# Side-chain chemistry at a minibinder interface with acyloxyacyl hydrolase

A phenylalanine marked the site on acyloxyacyl hydrolase from Amaricoccus sp., lying between a largely nonpolar stretch of β-strands and a more polar region beside a short helix. A 67-residue minibinder was modelled with two helices across this surface. All structures were predicted, and every binding outcome was computed from them rather than measured.

Target sequence: MKTTGFARALVLVALLASPRAGAFEFAAAVGMDNLRGNGVPDYAVEARTGPLWTRPRFELALGAAVEADDSDLWAGAGPVLFFPLGDRLRLEASVMLGGYGEGEWGNDLGTEFPMFRSQLGFSVAVAENWWLGLMANHKSNASTAVDNPGIESVLLVVAHRF

Starting binder: SLSKIEKAVVALLDIMIEMMQEQLDKIEAEEEDGDMSDDEEERAEAQKTILRMQIAQANFIKQAIEN

The predicted pose of the binder on its target:
């Protein structure tokens, strides 16, 4: 049952996002973690509110995300800022507060807290309400030990706005 | 003026920045205690750089909301 904690986290994120009617957004991502080392597959899902408010140069949303490699899990939440560049391109910046778990996919969530994720990238509207993006993120804590949980990741992201 | 939601997000960002700064201060205190290998010092500098960038990004988002 190596996926039980991950599946529970995904269901909880989906349940928390599902009651919100209107223009909210789901994203799923695949990529690589630990880019300066061995490089391992990395996966993420993210739910975002629709824009909470809009200014001429940017839109603000709140997001919640789960990101996993091998058997390690990070989960967190925080603001997401979108900077539209024309009609089809947007830059995305977010900073999230979260926790990190080792072992069986989040059973030990809280092993490292706080662990922040900063993410920066861009996405392109490829169809009505569909975005394809490329994101880089970094997670950090106060640890100086050799065992840093996945420091730098690059992810290909598909997002759908409902 | 800011809505209640915007004020709540700014307060969250303030808490996160404070927590990031506390992590930065902890690394600096460990450096002053002085038992780091060369590899540990290099990783500590990388972590401090990243925390400073995260603080800058959080402040940027905060200013975008406030202005």
């Amino acid at each position: 049952m190596k996926t039980t904690g991950f599946a529970r986290a995904l269901v909880l994120v989906a349940l928390l996002a599902s009651p919100r009617a209107g223009a909210f957004e789901f994203a799923a991502a695949v990529g690589m973690d630990n880019l300066r080392g061995n490089g391992v597959p990395d996966y993420a899902v993210e739910a975002r509110t629709g824009p909470l408010w809009t200014r001429p140069r940017f839109e603000l949303a709140l997001g919640a995300a789960v990101e996993a490699d091998d058997s390690d899990l990070w989960a967190g939440a925080g603001p997401v800022l979108f900077f539209p560049l024309g009609d089809r391109l947007r830059l995305e910046a977010s900073v999230m507060l979260g926790g990190y778990g080792e072992g069986e996919w989040g059973n030990d969530l809280g092993t490292e807290f706080p662990m922040f994720r900063s993410q920066l990238g861009f996405s392109v509207a490829v169809a009505e309400n569909w975005w394809l993006g490329l994101m880089a993120n970094h997670k950090s804590n106060a640890s100086t030990a050799v065992d840093n949980p996945g420091i730098e990741s690059v992810l290909l992201v598909v997002a759908h706005r409902f | 003026s800011l809505s209640k939601i915007e004020k709540a997000v700014v307060a969250l960002l303030d808490i996160m920045i404070e927590m990031m700064q506390e992590q930065l201060d902890k690394i600096e205190a460990e450096e002053e205690d002085g038992d780091m290998s060369d590899d540990e010092e290099e990783r500590a500098e990388a972590q401090k750089t990243i925390l400073r960038m995260q603080i800058a990004q959080a402040n940027f988002i905060k200013q975008a909301i406030e202005n």

Each candidate was made from the working design, the best so far, and its changes were carried forward only if it ranked higher. All changes were in the binder, and target residues are identified as such.

## The polar edge and the helix ends

The first candidate, K26R/R43Q/I50F, made no appreciable difference to predicted binding. On helix 1, R26 turned a glancing contact with target A142 into a backbone hydrogen bond. On helix 2, Q43 lay against target P149 instead of V146, while F50 kept the contact with target H138 and reached E152. Binder Q23 lost its bond to the target P114 backbone, perhaps offsetting these gains.

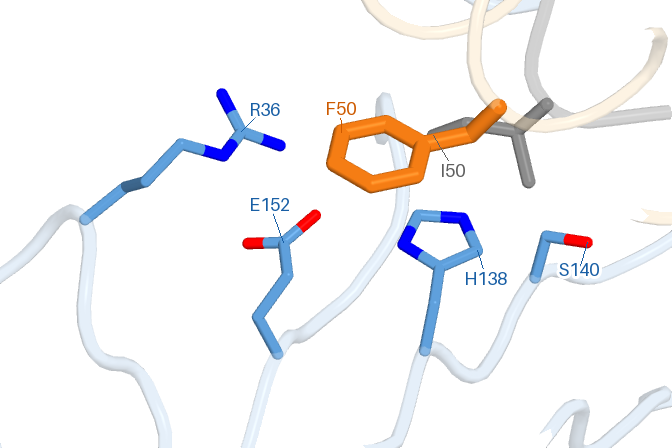
I50F, with the old side chain in gray, the new one in orange, and target R36, H138, S140 and E152 in blue. Only one of the repeated predictions is pictured each time, with dashes for its possible hydrogen bonds; a bond that most other predictions lack is treated as absent in the text.

I5G/E40Q/Q47E raised predicted binding and became the working design. Position 5 remained marginal, but Q40 settled against target V146, and E47 hydrogen-bonded to the target G150 backbone where glutamine had only brushed the surface. A carboxylate is a good acceptor for such bonds, although no single change could be credited. Binder S3 also replaced E6 as hydrogen-bond partner to target W53.

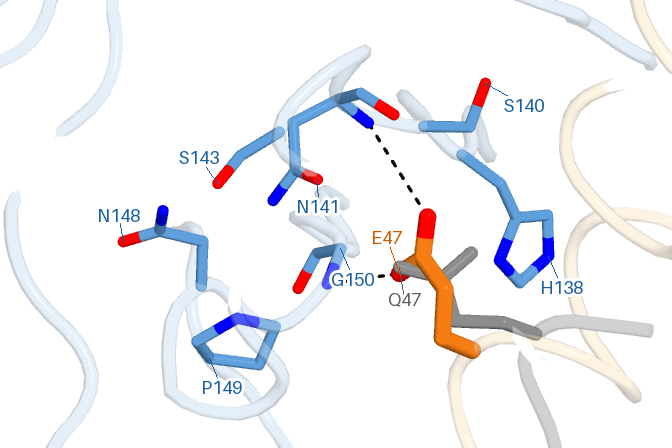
Q47E among target H138, S140, N141 and G150.

Judged against the working design, S3I/A46M had a looser predicted hold and was dropped. Isoleucine removed the loop hydroxyl that had bonded to target W53, and methionine added bulk where A46 had grazed target R36. The binder could not be placed reliably, so the cause remained open.

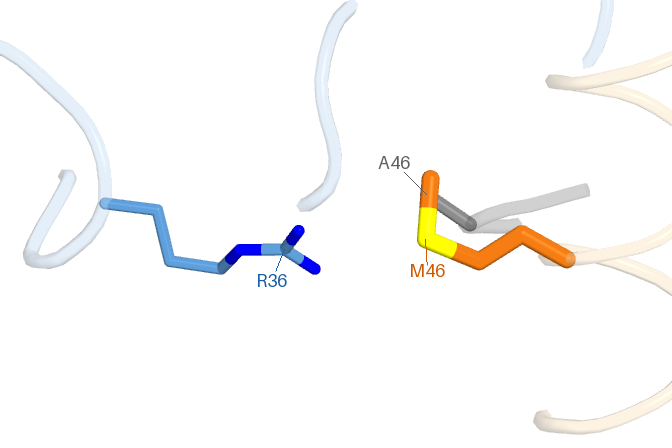
A46M beside target R36.

The computed effect of R43N/Q57V was unfavorable, and no dependable pose emerged. R43 had formed a salt bridge with target D147, while Q57 had bonded to the backbone of target S94 and Q119. Asparagine lacks the charge and valine the amide, so either loss may have mattered.

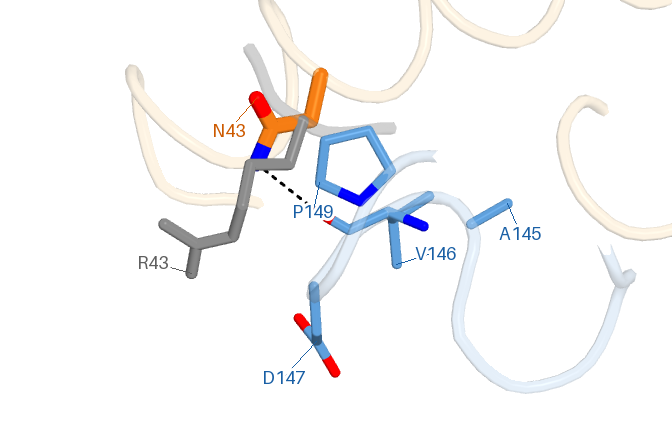
R43N with target A145, V146, D147 and P149.

With K26Y/L51W, predicted binding held steady, and neither change was kept. Y26 reached target A145 and V146, and W51 extended leucine's contact with target S140 to F116, N141 and A142. However, binder Q23 switched backbone partners, and E47 and Q54 lost bonds to the target backbone. The rings seemed to trade polar contacts for packing.

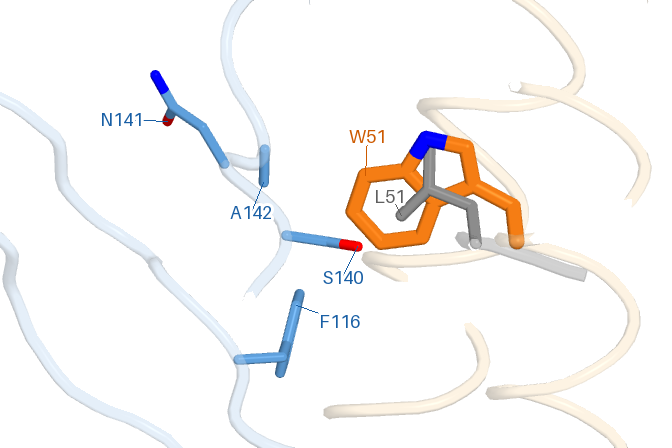
L51W with target F116, S140, N141 and A142.

## The strand surface and its borders

Q57F in helix 2 strengthened modelled binding and was retained. Glutamine had bonded to the target backbone and touched target V95, whereas the ring lay across target P79, L81, A93, S94 and V95. This mostly nonpolar patch probably rewarded burial more than hydrogen bonding. The pose also shifted, bringing binder M16 onto target P79 and breaking the salt bridge between binder E6 and target R55.

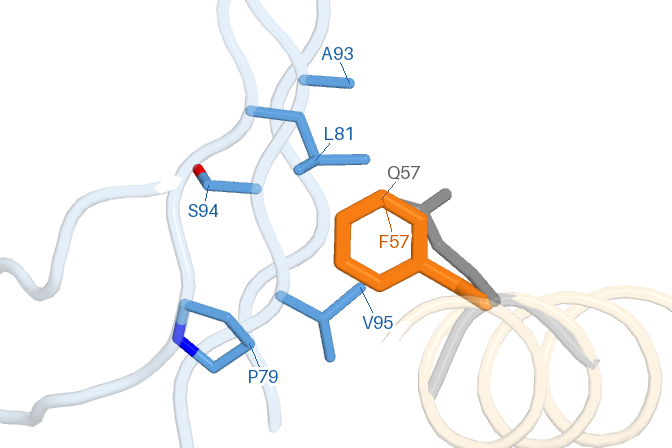
Q57F with target P79, L81, A93, S94 and V95, the old binder overlaid on the new pose.

The prediction for M20A/E47K was far worse, with no reliable placement. M20 had rested on target F116, and E47 by then hydrogen-bonded to target H138 and S140. Alanine removed most of a nonpolar side chain while lysine replaced an acceptor with a positively charged donor, and their costs could not be separated.

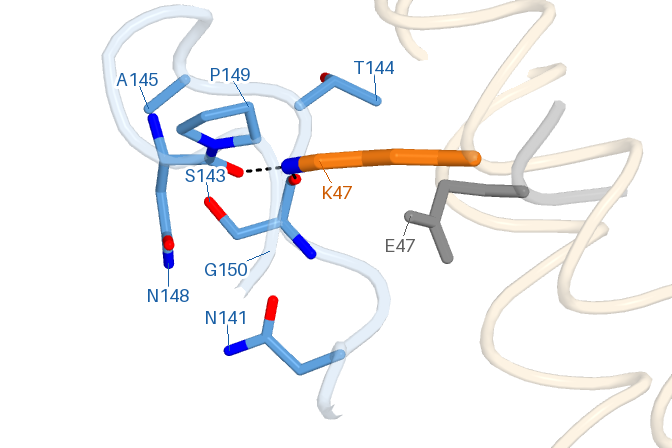
E47K near target N141, S143, A145 and N148.

Q23W lowered predicted binding sharply and left the pose uncertain. This helix 1 glutamine had bonded to target N141 and the P114 backbone while fitting against target F116 and A142. An indole probably could neither fit that space nor reproduce the amide's bonds.

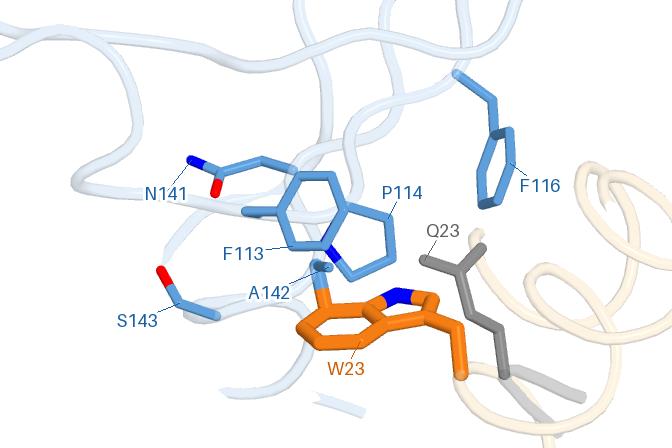
Q23W with target P114, F116, N141 and A142.

Relative to the working design, M19L/A58L had a firmer modelled hold, and both changes were carried forward. L19 kept methionine's contacts with target L97 and F116 but gave up F113 and P114. L58 reached target P79, where alanine had made no steady contact, suggesting that it filled a nonpolar gap.

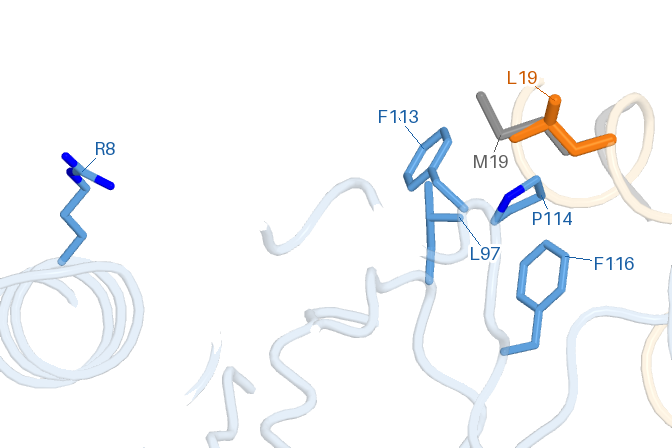
M19L with target L97, F113, P114 and F116.

## Polar and nonpolar contacts along the helices

L13Q/R43Y/E47N was strongly unfavorable for predicted binding. Q13 largely lost leucine's contact with target P79. Y43 spread along target V146 to P149 but lacked arginine's backbone bond. N47 bonded to the backbone of target A145 and N148 in place of target H138 and S140. The new contacts apparently did not compensate, although the blame could not be assigned to one change.

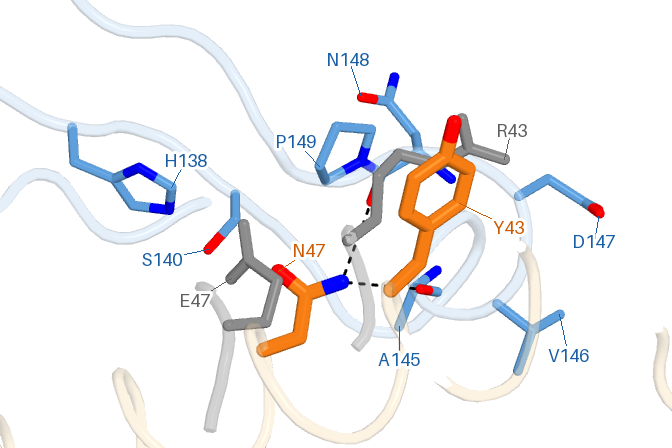
E47N and R43Y with target H138, S140 and A145 through P149.

For the reversion L19M, expected binding was about unchanged, so leucine stayed. Methionine regained target F113 and P114 without evident benefit. Position 19 therefore tolerated either side chain, which pointed to A58L as the source of the earlier gain.

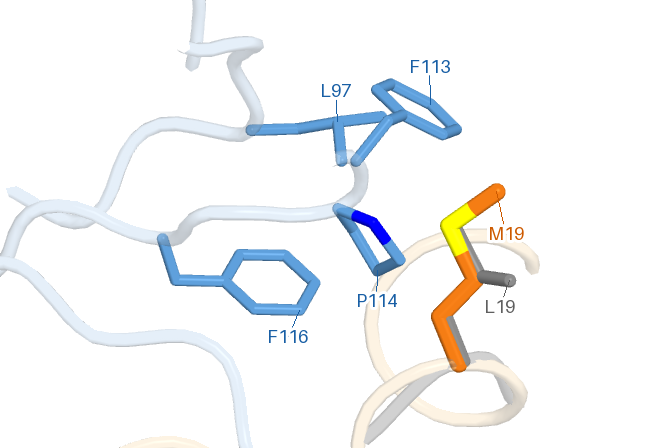
L19M with target L97, F113, P114 and F116.

E47D greatly weakened predicted binding. Aspartate kept the charge but, being one methylene shorter, lost the bonds to target H138 and S140 and lay against target A142. Binder Q23 and Q40 also lost their respective bonds to target N141 and D147. This single change suggested that position 47 needed reach, and that negative charge alone was insufficient.

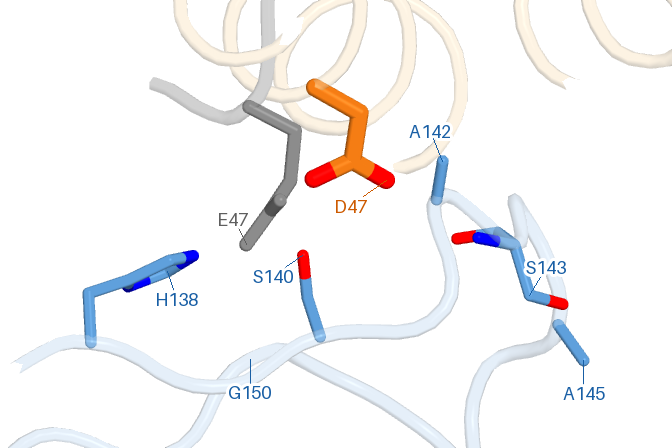
E47D with target H138, S140, A142 and A145.

Q40E/F57Q was predicted to bind far worse. E40 still touched target V146 but no longer bonded to D147, whose like charge may have repelled it. Of the ring's contacts, Q57 kept only target L81. The result agreed with the earlier benefit of phenylalanine, though both changes may have contributed.

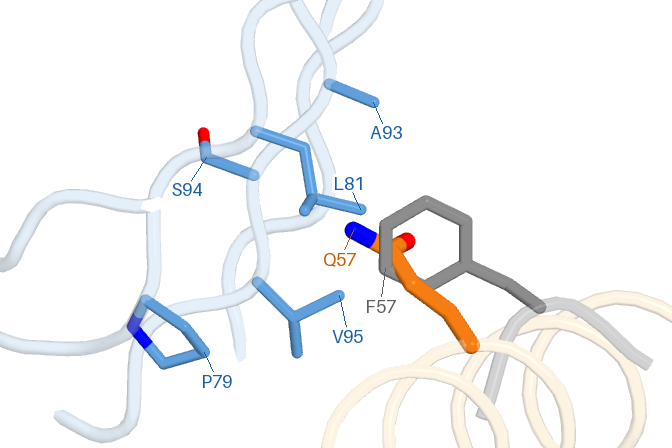
F57Q with target P79, L81, A93, S94 and V95.

## The flanks and centre of the sheet

Here L12F/E30Q raised computed binding and gave the new working design. L12 had lacked a steady partner, whereas F12 reached the nonpolar target residues A77 and L97. Farther along helix 1, Q30 converted a faint contact into a bond to the target S143 backbone, possibly because an amide can donate as well as accept. Either change could have supplied the gain.

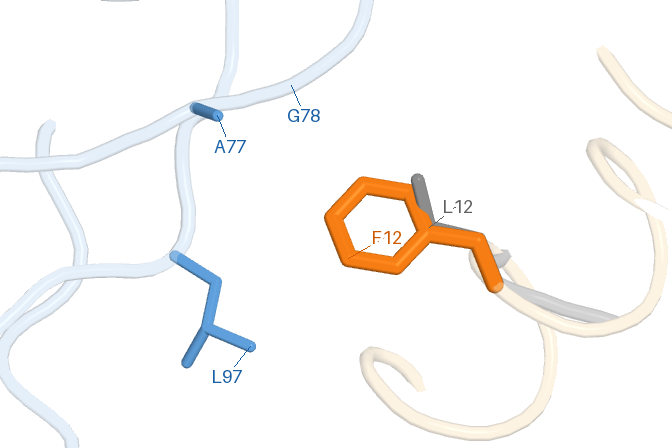
L12F with target A77, G78 and L97.

Against that design, the predicted hold of Q54E was neither firmer nor looser, and glutamine stayed. Both side chains touched target V95 and bonded to target S118, whose hydroxyl can partner an amide or a carboxylate.

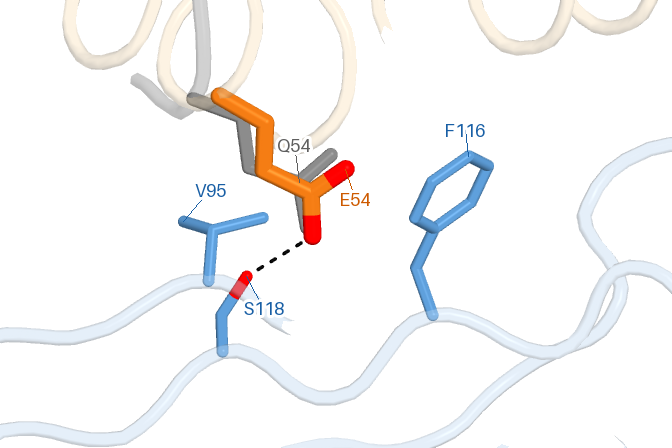
Q54E with target V95, F116 and S118.

M20L/I61A was neutral for modelled binding and was not adopted. Leucine preserved the contact with target F116, while A61 kept target L60 and P79 but lost L81. Binder F57 and L58 gained contacts with target P79 and V95 respectively, which may have compensated.

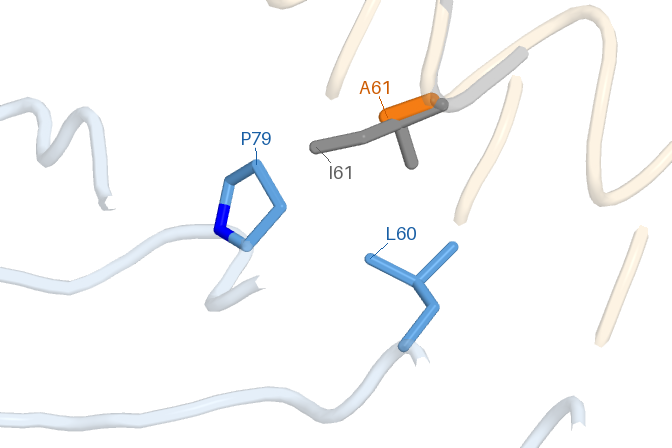
I61A with target L60 and P79, the old binder overlaid on the new pose.

## The interface as a whole

The best design combined I5G/L12F/M19L/E30Q/E40Q/Q47E/Q57F/A58L. Its predicted binding was far better than that of the starting binder, and its interface was modelled with confidence.

Final binder: SLSKGEKAVVAFLDIMIELMQEQLDKIEAQEEDGDMSDDQEERAEAEKTILRMQIAFLNFIKQAIEN

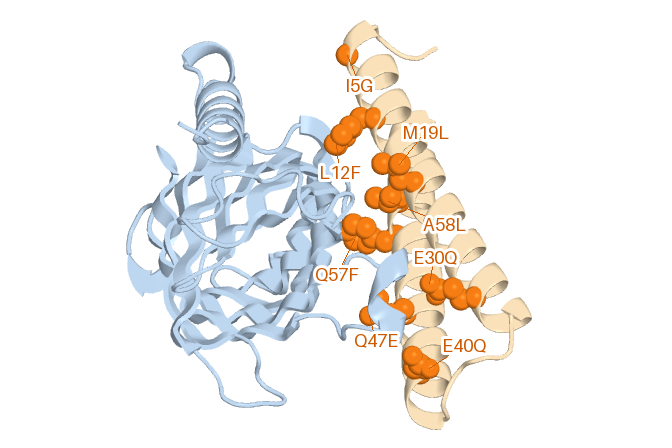
The final complex, with the target in pale blue, the binder in pale orange, and side chains that differ from the start as orange spheres.

Over the strands, the predictions favored nonpolar coverage: phenylalanine at binder position 57 against target L81 and A93 to V95, leucine at 58 on target P79, and possibly an aromatic ring at 12. Binder M16 and either methionine or leucine at 19 and 20 covered target F116.

At the polar edge, they favored side chains of the right length and bonding pattern, chiefly glutamate at binder position 47 for target H138 and S140, and glutamine at 23 for target N141 and the P114 backbone. Binder Q30, Q40 and R43 added bonds whose separate value was untested, while position 54 accepted glutamine or glutamate. The predictions argued against shortening 47 or placing a bulky ring at 23 and, less directly, against lysine at 47, a polar residue at 13 or an acid at 40. Extra packing brought no predicted advantage when it came with the loss of existing hydrogen bonds.